# A minibinder against a bacterial cyclic nucleotide-binding domain

## The site

A patch of aliphatic and aromatic side chains ringed by acids and bases poses a double problem: a binder must cover the nonpolar centre while accommodating the mixed charges around it. Such is this largely helical site on a bacterial cyclic nucleotide-binding domain-containing protein.

Target: MEQDQKQAVIQKIQELRGLRIFSVLTDRDIFEVMKRSDIISVPEGSTVFTEGDEDQALYVIIKGEFEVTARSPVSGELIRFSCAGQGLVFGEMAFLDRQPRSATITATEDSEVFGFTREDYEDLLAASPATAARFMMGVAEILSRRLRGVDQRIKHST

Starting binder, 77 residues: MSILDEVLEFLSKVEDPKKEKQRQKVFQILVYYEILQDDGSKIPPINKADAEKLIKALRELGVPESFIEKMKKNGFL

This is the structural model for those sequences.
Amino acid sequence: MEQDQKQAVIQKIQELRGLRIFSVLTDRDIFEVMKRSDIISVPEGSTVFTEGDEDQALYVIIKGEFEVTARSPVSGELIRFSCAGQGLVFGEMAFLDRQPRSATITATEDSEVFGFTREDYEDLLAASPATAARFMMGVAEILSRRLRGVDQRIKHST
Amino acid sequence: MSILDEVLEFLSKVEDPKKEKQRQKVFQILVYYEILQDDGSKIPPINKADAEKLIKALRELGVPESFIEKMKKNGFL
Repeated sequence: MEQDQKQAVIQKIQELRGLRIFSVLTDRDIFEVMKRSDIISVPEGSTVFTEGDEDQALYVIIKGEFEVTARSPVSGELIRFSCAGQGLVFGEMAFLDRQPRSATITATEDSEVFGFTREDYEDLLAASPATAARFMMGVAEILSRRLRGVDQRIKHST
Repeated sequence: MSILDEVLEFLSKVEDPKKEKQRQKVFQILVYYEILQDDGSKIPPINKADAEKLIKALRELGVPESFIEKMKKNGFL
């Protein structure tokens, strides 16, 4: 029983080490982040957060698939996107700029996410400024890659 | 054998549903400490505030004070 629980935790830690957001972190950095964060099971059909909510957590997909929906500010129509794949980040806008959620996130299969609140980040920053700086660089790298993808689509459309 | 193994064994037997989230979190922290120790890393220093939070959690989970004192003696708290 104890040995099985240890092996499950060891496997989970190895999954976290493999996430791109953590690629710039040392093992000590990952430990400091892990102490202040949650791993959350999200059953199929469950909503992580809703457009307009005021919570400020960033989420990283450990496994599963999510649907992103938002209401167009122009047409009022519902816009839908898929967000699938280990290591993808969502919820970062409210985490970074403290504005209400810009979209609704719903699991489309049984999923698991790493969750890290703005309060968790501020506690990390107070305890280990260097770790907090490297964590934010990881977030910035993910956003930079996302932005490069948008640029490519613009260049290939007329 | 090691105090971390003794505490992990104790935690594996805690069966209070109201404390399960806390138990799992503390368990994860201690396993990670073992991983760092086993790969030849120096035991990282734990700051006073984090040590106080962990001690509080261990007490709330019913870990004997003798185990907590051993953890302090070995530099984990």

All structures and binding effects described here are computed, and however reasonable they look, none has been measured. Each step swaps one or two binder residues and is compared with the current lead, the best design up to that point.

## The central helix and its neighbours

The first step swaps Val31 to Asn and Glu34 to Gln in the binder's second, central helix, and predicted binding is reduced. Val31 lies against target Lys6 and Val9, and Glu34 forms a salt bridge with that lysine. The variant cannot be placed reliably, so its contacts are unknown; losing either the nonpolar surface or the charge could be responsible.

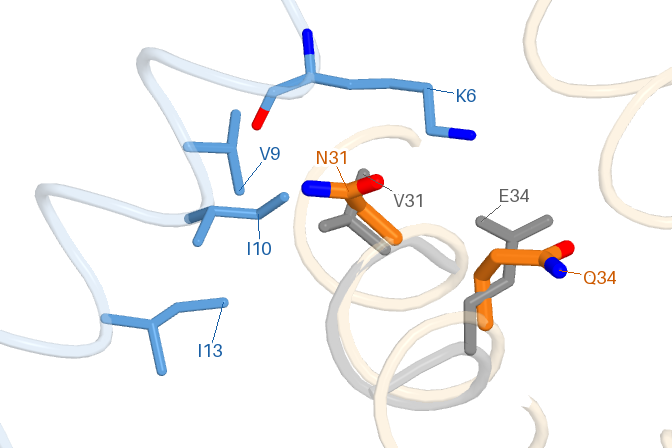
Val31 to Asn and Glu34 to Gln, overlaid on the earlier pose near target Lys6, Val9, Ile10 and Ile13, with old side chains gray, new ones orange and target residues blue. Dashes in these pictures mark polar contacts in a single prediction; the text goes by what most predictions agree on, which may be fewer bonds.

Swapping Lys21 to His and Tyr32 to Phe in the same helix improves predicted binding. His21 donates or accepts a hydrogen bond at target Asp38, which the lysine only grazes. Phe32 gives up the tyrosine's hydrogen bond to the target Asp27 backbone but stays among target Ile13, Ile30, Phe31 and Met34, nonpolar surroundings suited to a plain ring. Either swap may help, and both enter the current lead.

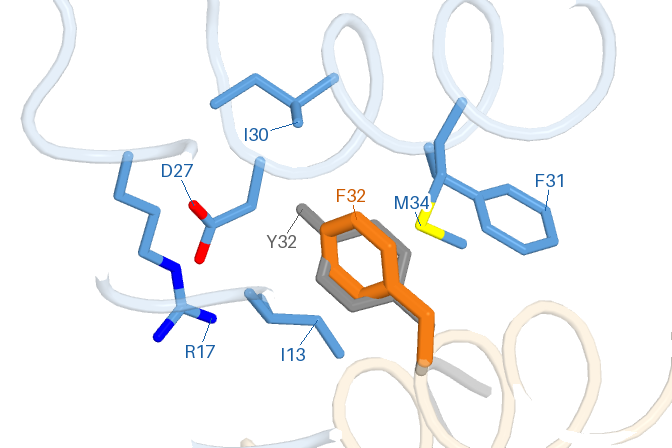
Tyr32 to Phe, with target Ile13, Asp27, Ile30, Phe31 and Met34.

Leu8 to Phe, in the first helix, is predicted to be damaging. The ring presses against target Glu2 and Lys6, which leucine scarcely reaches, while binder Ser12 loses a backbone hydrogen bond to target Gln5. The added bulk may nudge the helix away from this polar edge.

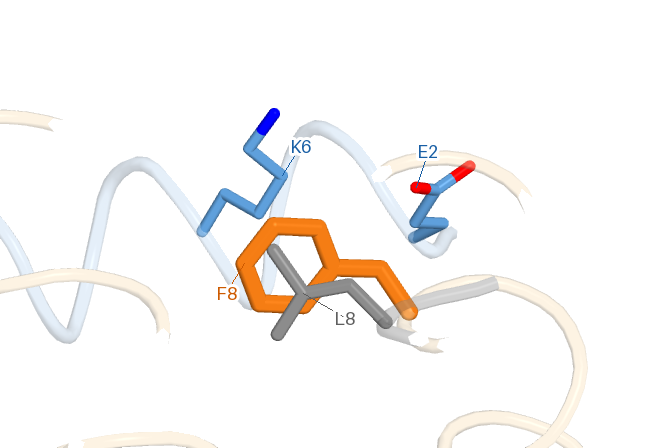
Leu8 to Phe, with target Glu2 and Lys6.

With Gln28 to Met in the central helix, predicted affinity is higher. Glutamine rests on target Val9, whereas methionine also reaches target Lys12, Met34 and Ile39. A flexible nonpolar chain seems to fill this hydrophobic space better than an amide, and Met28 is carried forward.

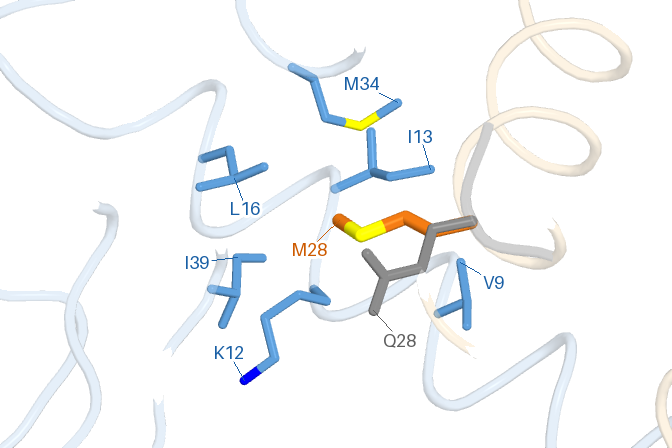
Gln28 to Met, with target Val9, Lys12, Met34 and Ile39.

Predicted binding is greatly reduced by Phe32 to Leu with Glu34 to Thr, both in the central helix. Leucine keeps target Ile13, Phe31 and Met34 but loses Ile30, and threonine offers no lasting contact in place of the bridge to target Lys6. Binder Ile29 also parts from target Phe31 and Met34. Looser packing and lost charge pairing could both contribute.

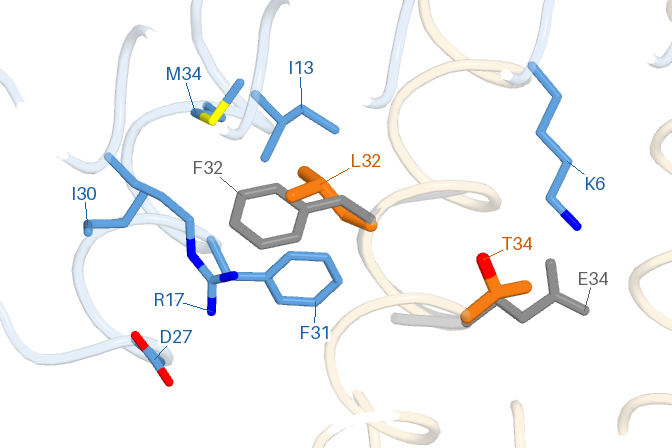
Phe32 to Leu and Glu34 to Thr, with target Lys6, Ile13, Ile30, Phe31 and Met34.

Ser12 to Phe in the first helix, with Phe27 to Met in the central one, is predicted to be advantageous. Phe12 spreads over target Glu2, Gln5 and Lys6, keeping the backbone hydrogen bond to Gln5. Met27 retains only target Val9, leaving Gln5 and Lys6, while binder Val31 and Ile35 gain contact with target Ile13. The central helix may be seating more closely, and the current lead takes both swaps.

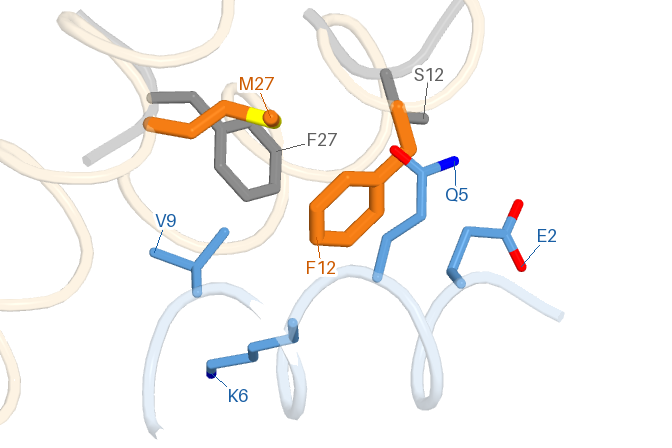
Ser12 to Phe and Phe27 to Met, with target Glu2, Gln5, Lys6 and Val9.

## The hydrophobic centre and the charged rim

Phe32 to Trp, combined with Asp50 to Gln in the third helix, gives lower predicted affinity. The larger ring keeps most of its neighbours but loses target Asp27. Gln50 merely leans on target Arg36, where aspartate forms salt bridges with both Lys35 and Arg36. The missing charge is a plausible cause, although the ring may share the blame.

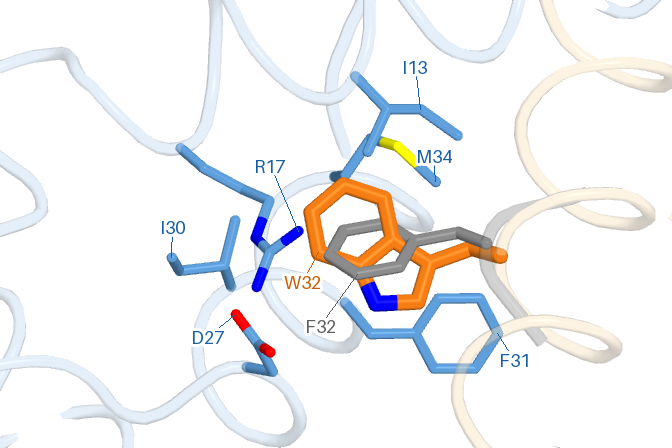
Phe32 to Trp, with target Ile13, Arg17, Asp27, Ile30, Phe31 and Met34.

On its own, Asp50 to Asn sharply reduces predicted binding. Asparagine is similar in size but neutral, and trades the bridges to target Lys35 and Arg36 for a hydrogen bond to target Asp123. Those bridges appear to outweigh any repulsion between the aspartate and nearby target Glu32.

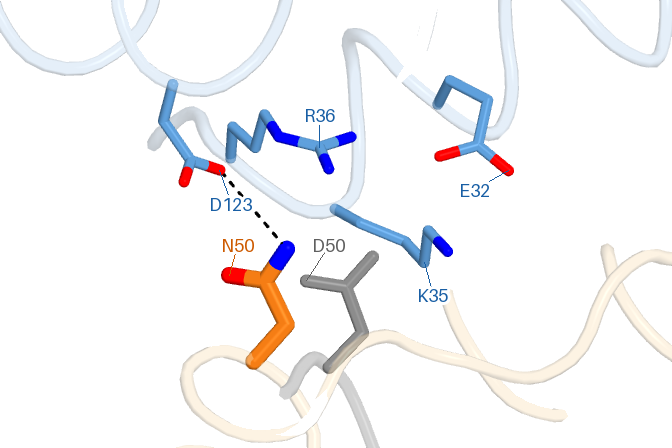
Asp50 to Asn, with target Glu32, Lys35, Arg36 and Asp123.

Back in the central helix, Met28 to Val is predicted to be damaging. Valine touches target Val9, Ile13 and Met34 but falls short of Lys12 and Ile39, suggesting that this position needs reach as well as hydrophobicity.

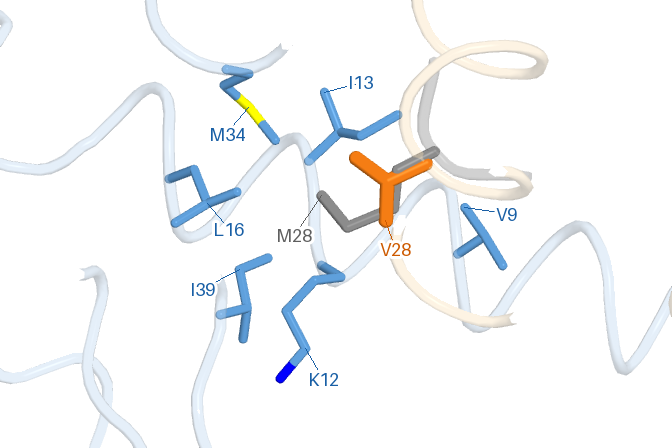
Met28 to Val, with target Val9, Lys12, Ile13, Met34 and Ile39.

Enlarging Phe12 to Trp and Val31 to Ile lowers predicted affinity. Tryptophan covers the same target residues as phenylalanine but loses the backbone hydrogen bond to target Gln5. Isoleucine adds target Lys6 to Val9 and Ile13, while binder Met27 loses target Val9. Crowding at either position could explain this.

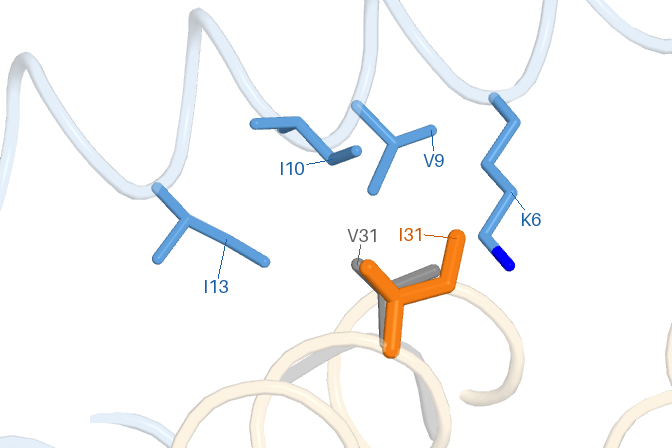
Val31 to Ile, with target Lys6, Val9, Ile10 and Ile13.

For Met28 to Tyr with Ile43 to Gln, in the loop after the central helix, predicted binding is reduced. Tyrosine meets the same partners as methionine, and glutamine forms a hydrogen bond with target Arg28, which isoleucine only brushes. These contacts do not explain the result, though binder Lys25 and Ile29 lose packing with target Lys35 and Met34, respectively.

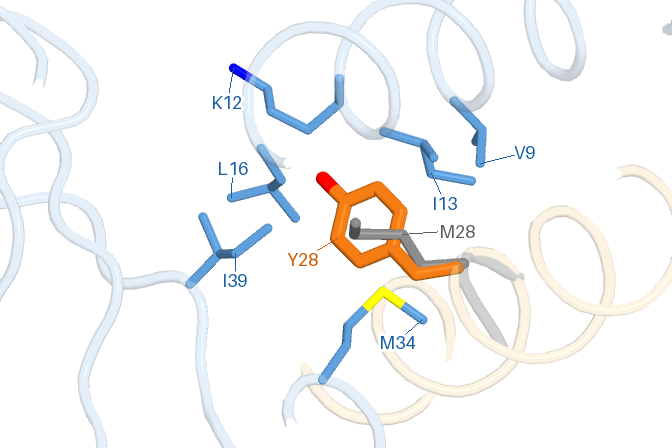
Met28 to Tyr, with target Val9, Lys12, Met34 and Ile39.

Asp50 to Asn together with Lys53 to Gln, both in the third helix, is predicted to be damaging. Asn50 keeps a hydrogen bond to target Arg36 in place of its salt bridges, and Gln53 abandons the lysine's bridge to target Asp123. The penalty is milder than for Asn50 alone, so the value of Lys53 remains unclear.

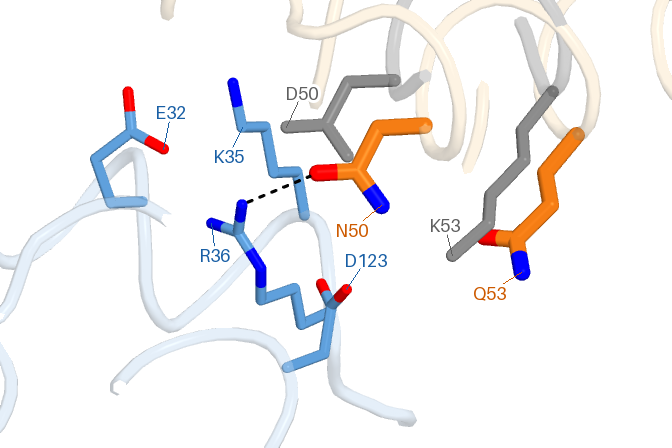
Asp50 to Asn and Lys53 to Gln, with target Glu32, Lys35, Arg36 and Asp123.

## The flanking helix, the loop and the central helix

Returning Phe12 to Ser in the first helix leaves predicted binding essentially unchanged. Serine covers less surface but keeps target Glu2 and the backbone hydrogen bond to target Gln5. The ring therefore seems dispensable, pointing to Met27 as the likelier source of their joint gain. The current lead keeps Phe12.

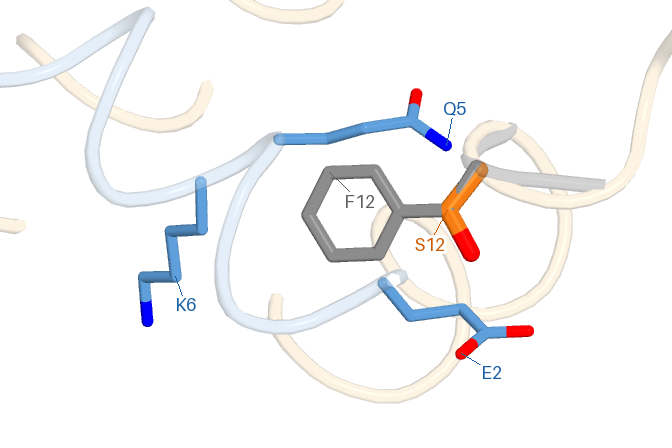
Phe12 to Ser, with target Glu2, Gln5 and Lys6.

Predicted binding is improved when the loop residue Ile46 is swapped to Pro. Isoleucine just grazes target Lys35 and proline makes no persistent contact, so direct packing offers no explanation. Proline may stiffen the loop, and binder Lys25 regains a hydrogen bond to the target Met34 backbone. Pro46 joins the current lead.

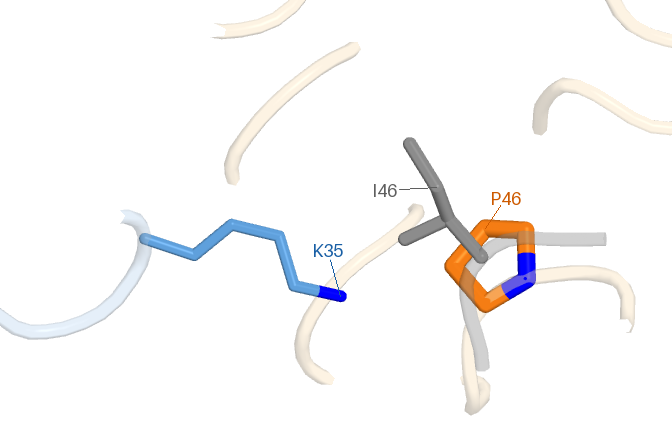
Ile46 to Pro, with target Lys35.

Met28 to Leu and Ile35 to Thr, in the central helix, yield lower predicted affinity. Leucine picks up target Ile13 but, like valine, misses Ile39. The smaller, polar threonine loses isoleucine's hold on target Ile13. Either swap could leave the hydrophobic centre less well covered.

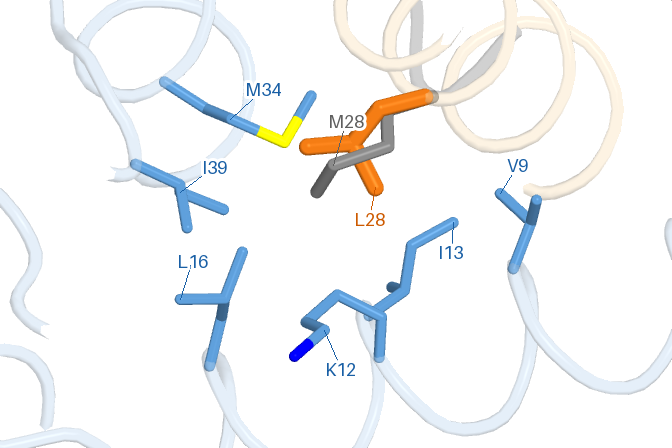
Met28 to Leu, with target Val9, Lys12, Ile13, Met34 and Ile39.

Lys25 to Arg with Leu36 to Gln, along the same helix, is predicted to be strongly damaging. Lysine donates hydrogen bonds to the backbone of target Met34, Lys35 and Ser37. Arginine keeps only Ser37 and bridges to target Asp38, which binder His21 releases. Glutamine forfeits leucine's packing against target Asp27, Arg28 and Phe31. A compact ammonium group and a nonpolar chain may each fit better, but their effects are not separated.

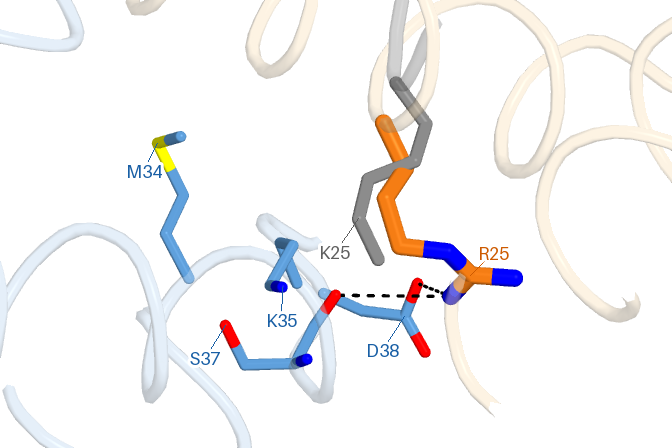
Lys25 to Arg, with target Met34, Lys35, Ser37 and Asp38.

## The resulting interface

The best design carries Phe12, His21, Met27, Met28, Phe32 and Pro46. Its interface is modelled with confidence, and its predicted binding is greatly improved over the start.

Final binder: MSILDEVLEFLFKVEDPKKEHQRQKVMMILVFYEILQDDGSKIPPPNKADAEKLIKALRELGVPESFIEKMKKNGFL

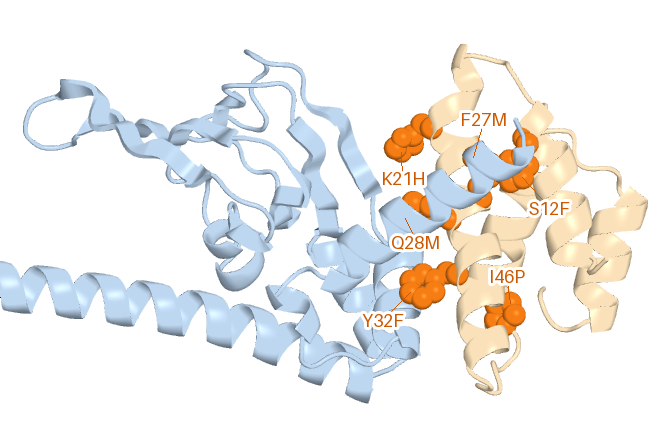
The final complex, with the target pale blue, the binder pale orange and side chains that differ from the start as orange spheres.

The predictions favor a central helix with a closely fitted nonpolar face. Binder position 28 suits a long, flexible methionine spanning target Val9, Met34 and Ile39, and position 32 a phenylalanine among target Ile13, Ile30, Phe31 and Met34. Met27, Val31, Ile35 and Leu36 complete that face, although their support comes mainly from paired swaps.

At the rim, the clearest preference is for an acid at binder position 50, facing target Lys35 and Arg36. More tentatively, the models favor binder Glu34 opposite target Lys6, Lys25 at the backbone of target Met34, Lys35 and Ser37, and His21 beside target Asp38. Proline suits loop position 46, and position 12 accepts serine or phenylalanine. The predictions argue against neutralizing Asp50, shortening Met28, placing polar groups on the nonpolar face, or enlarging Leu8 to an aromatic ring.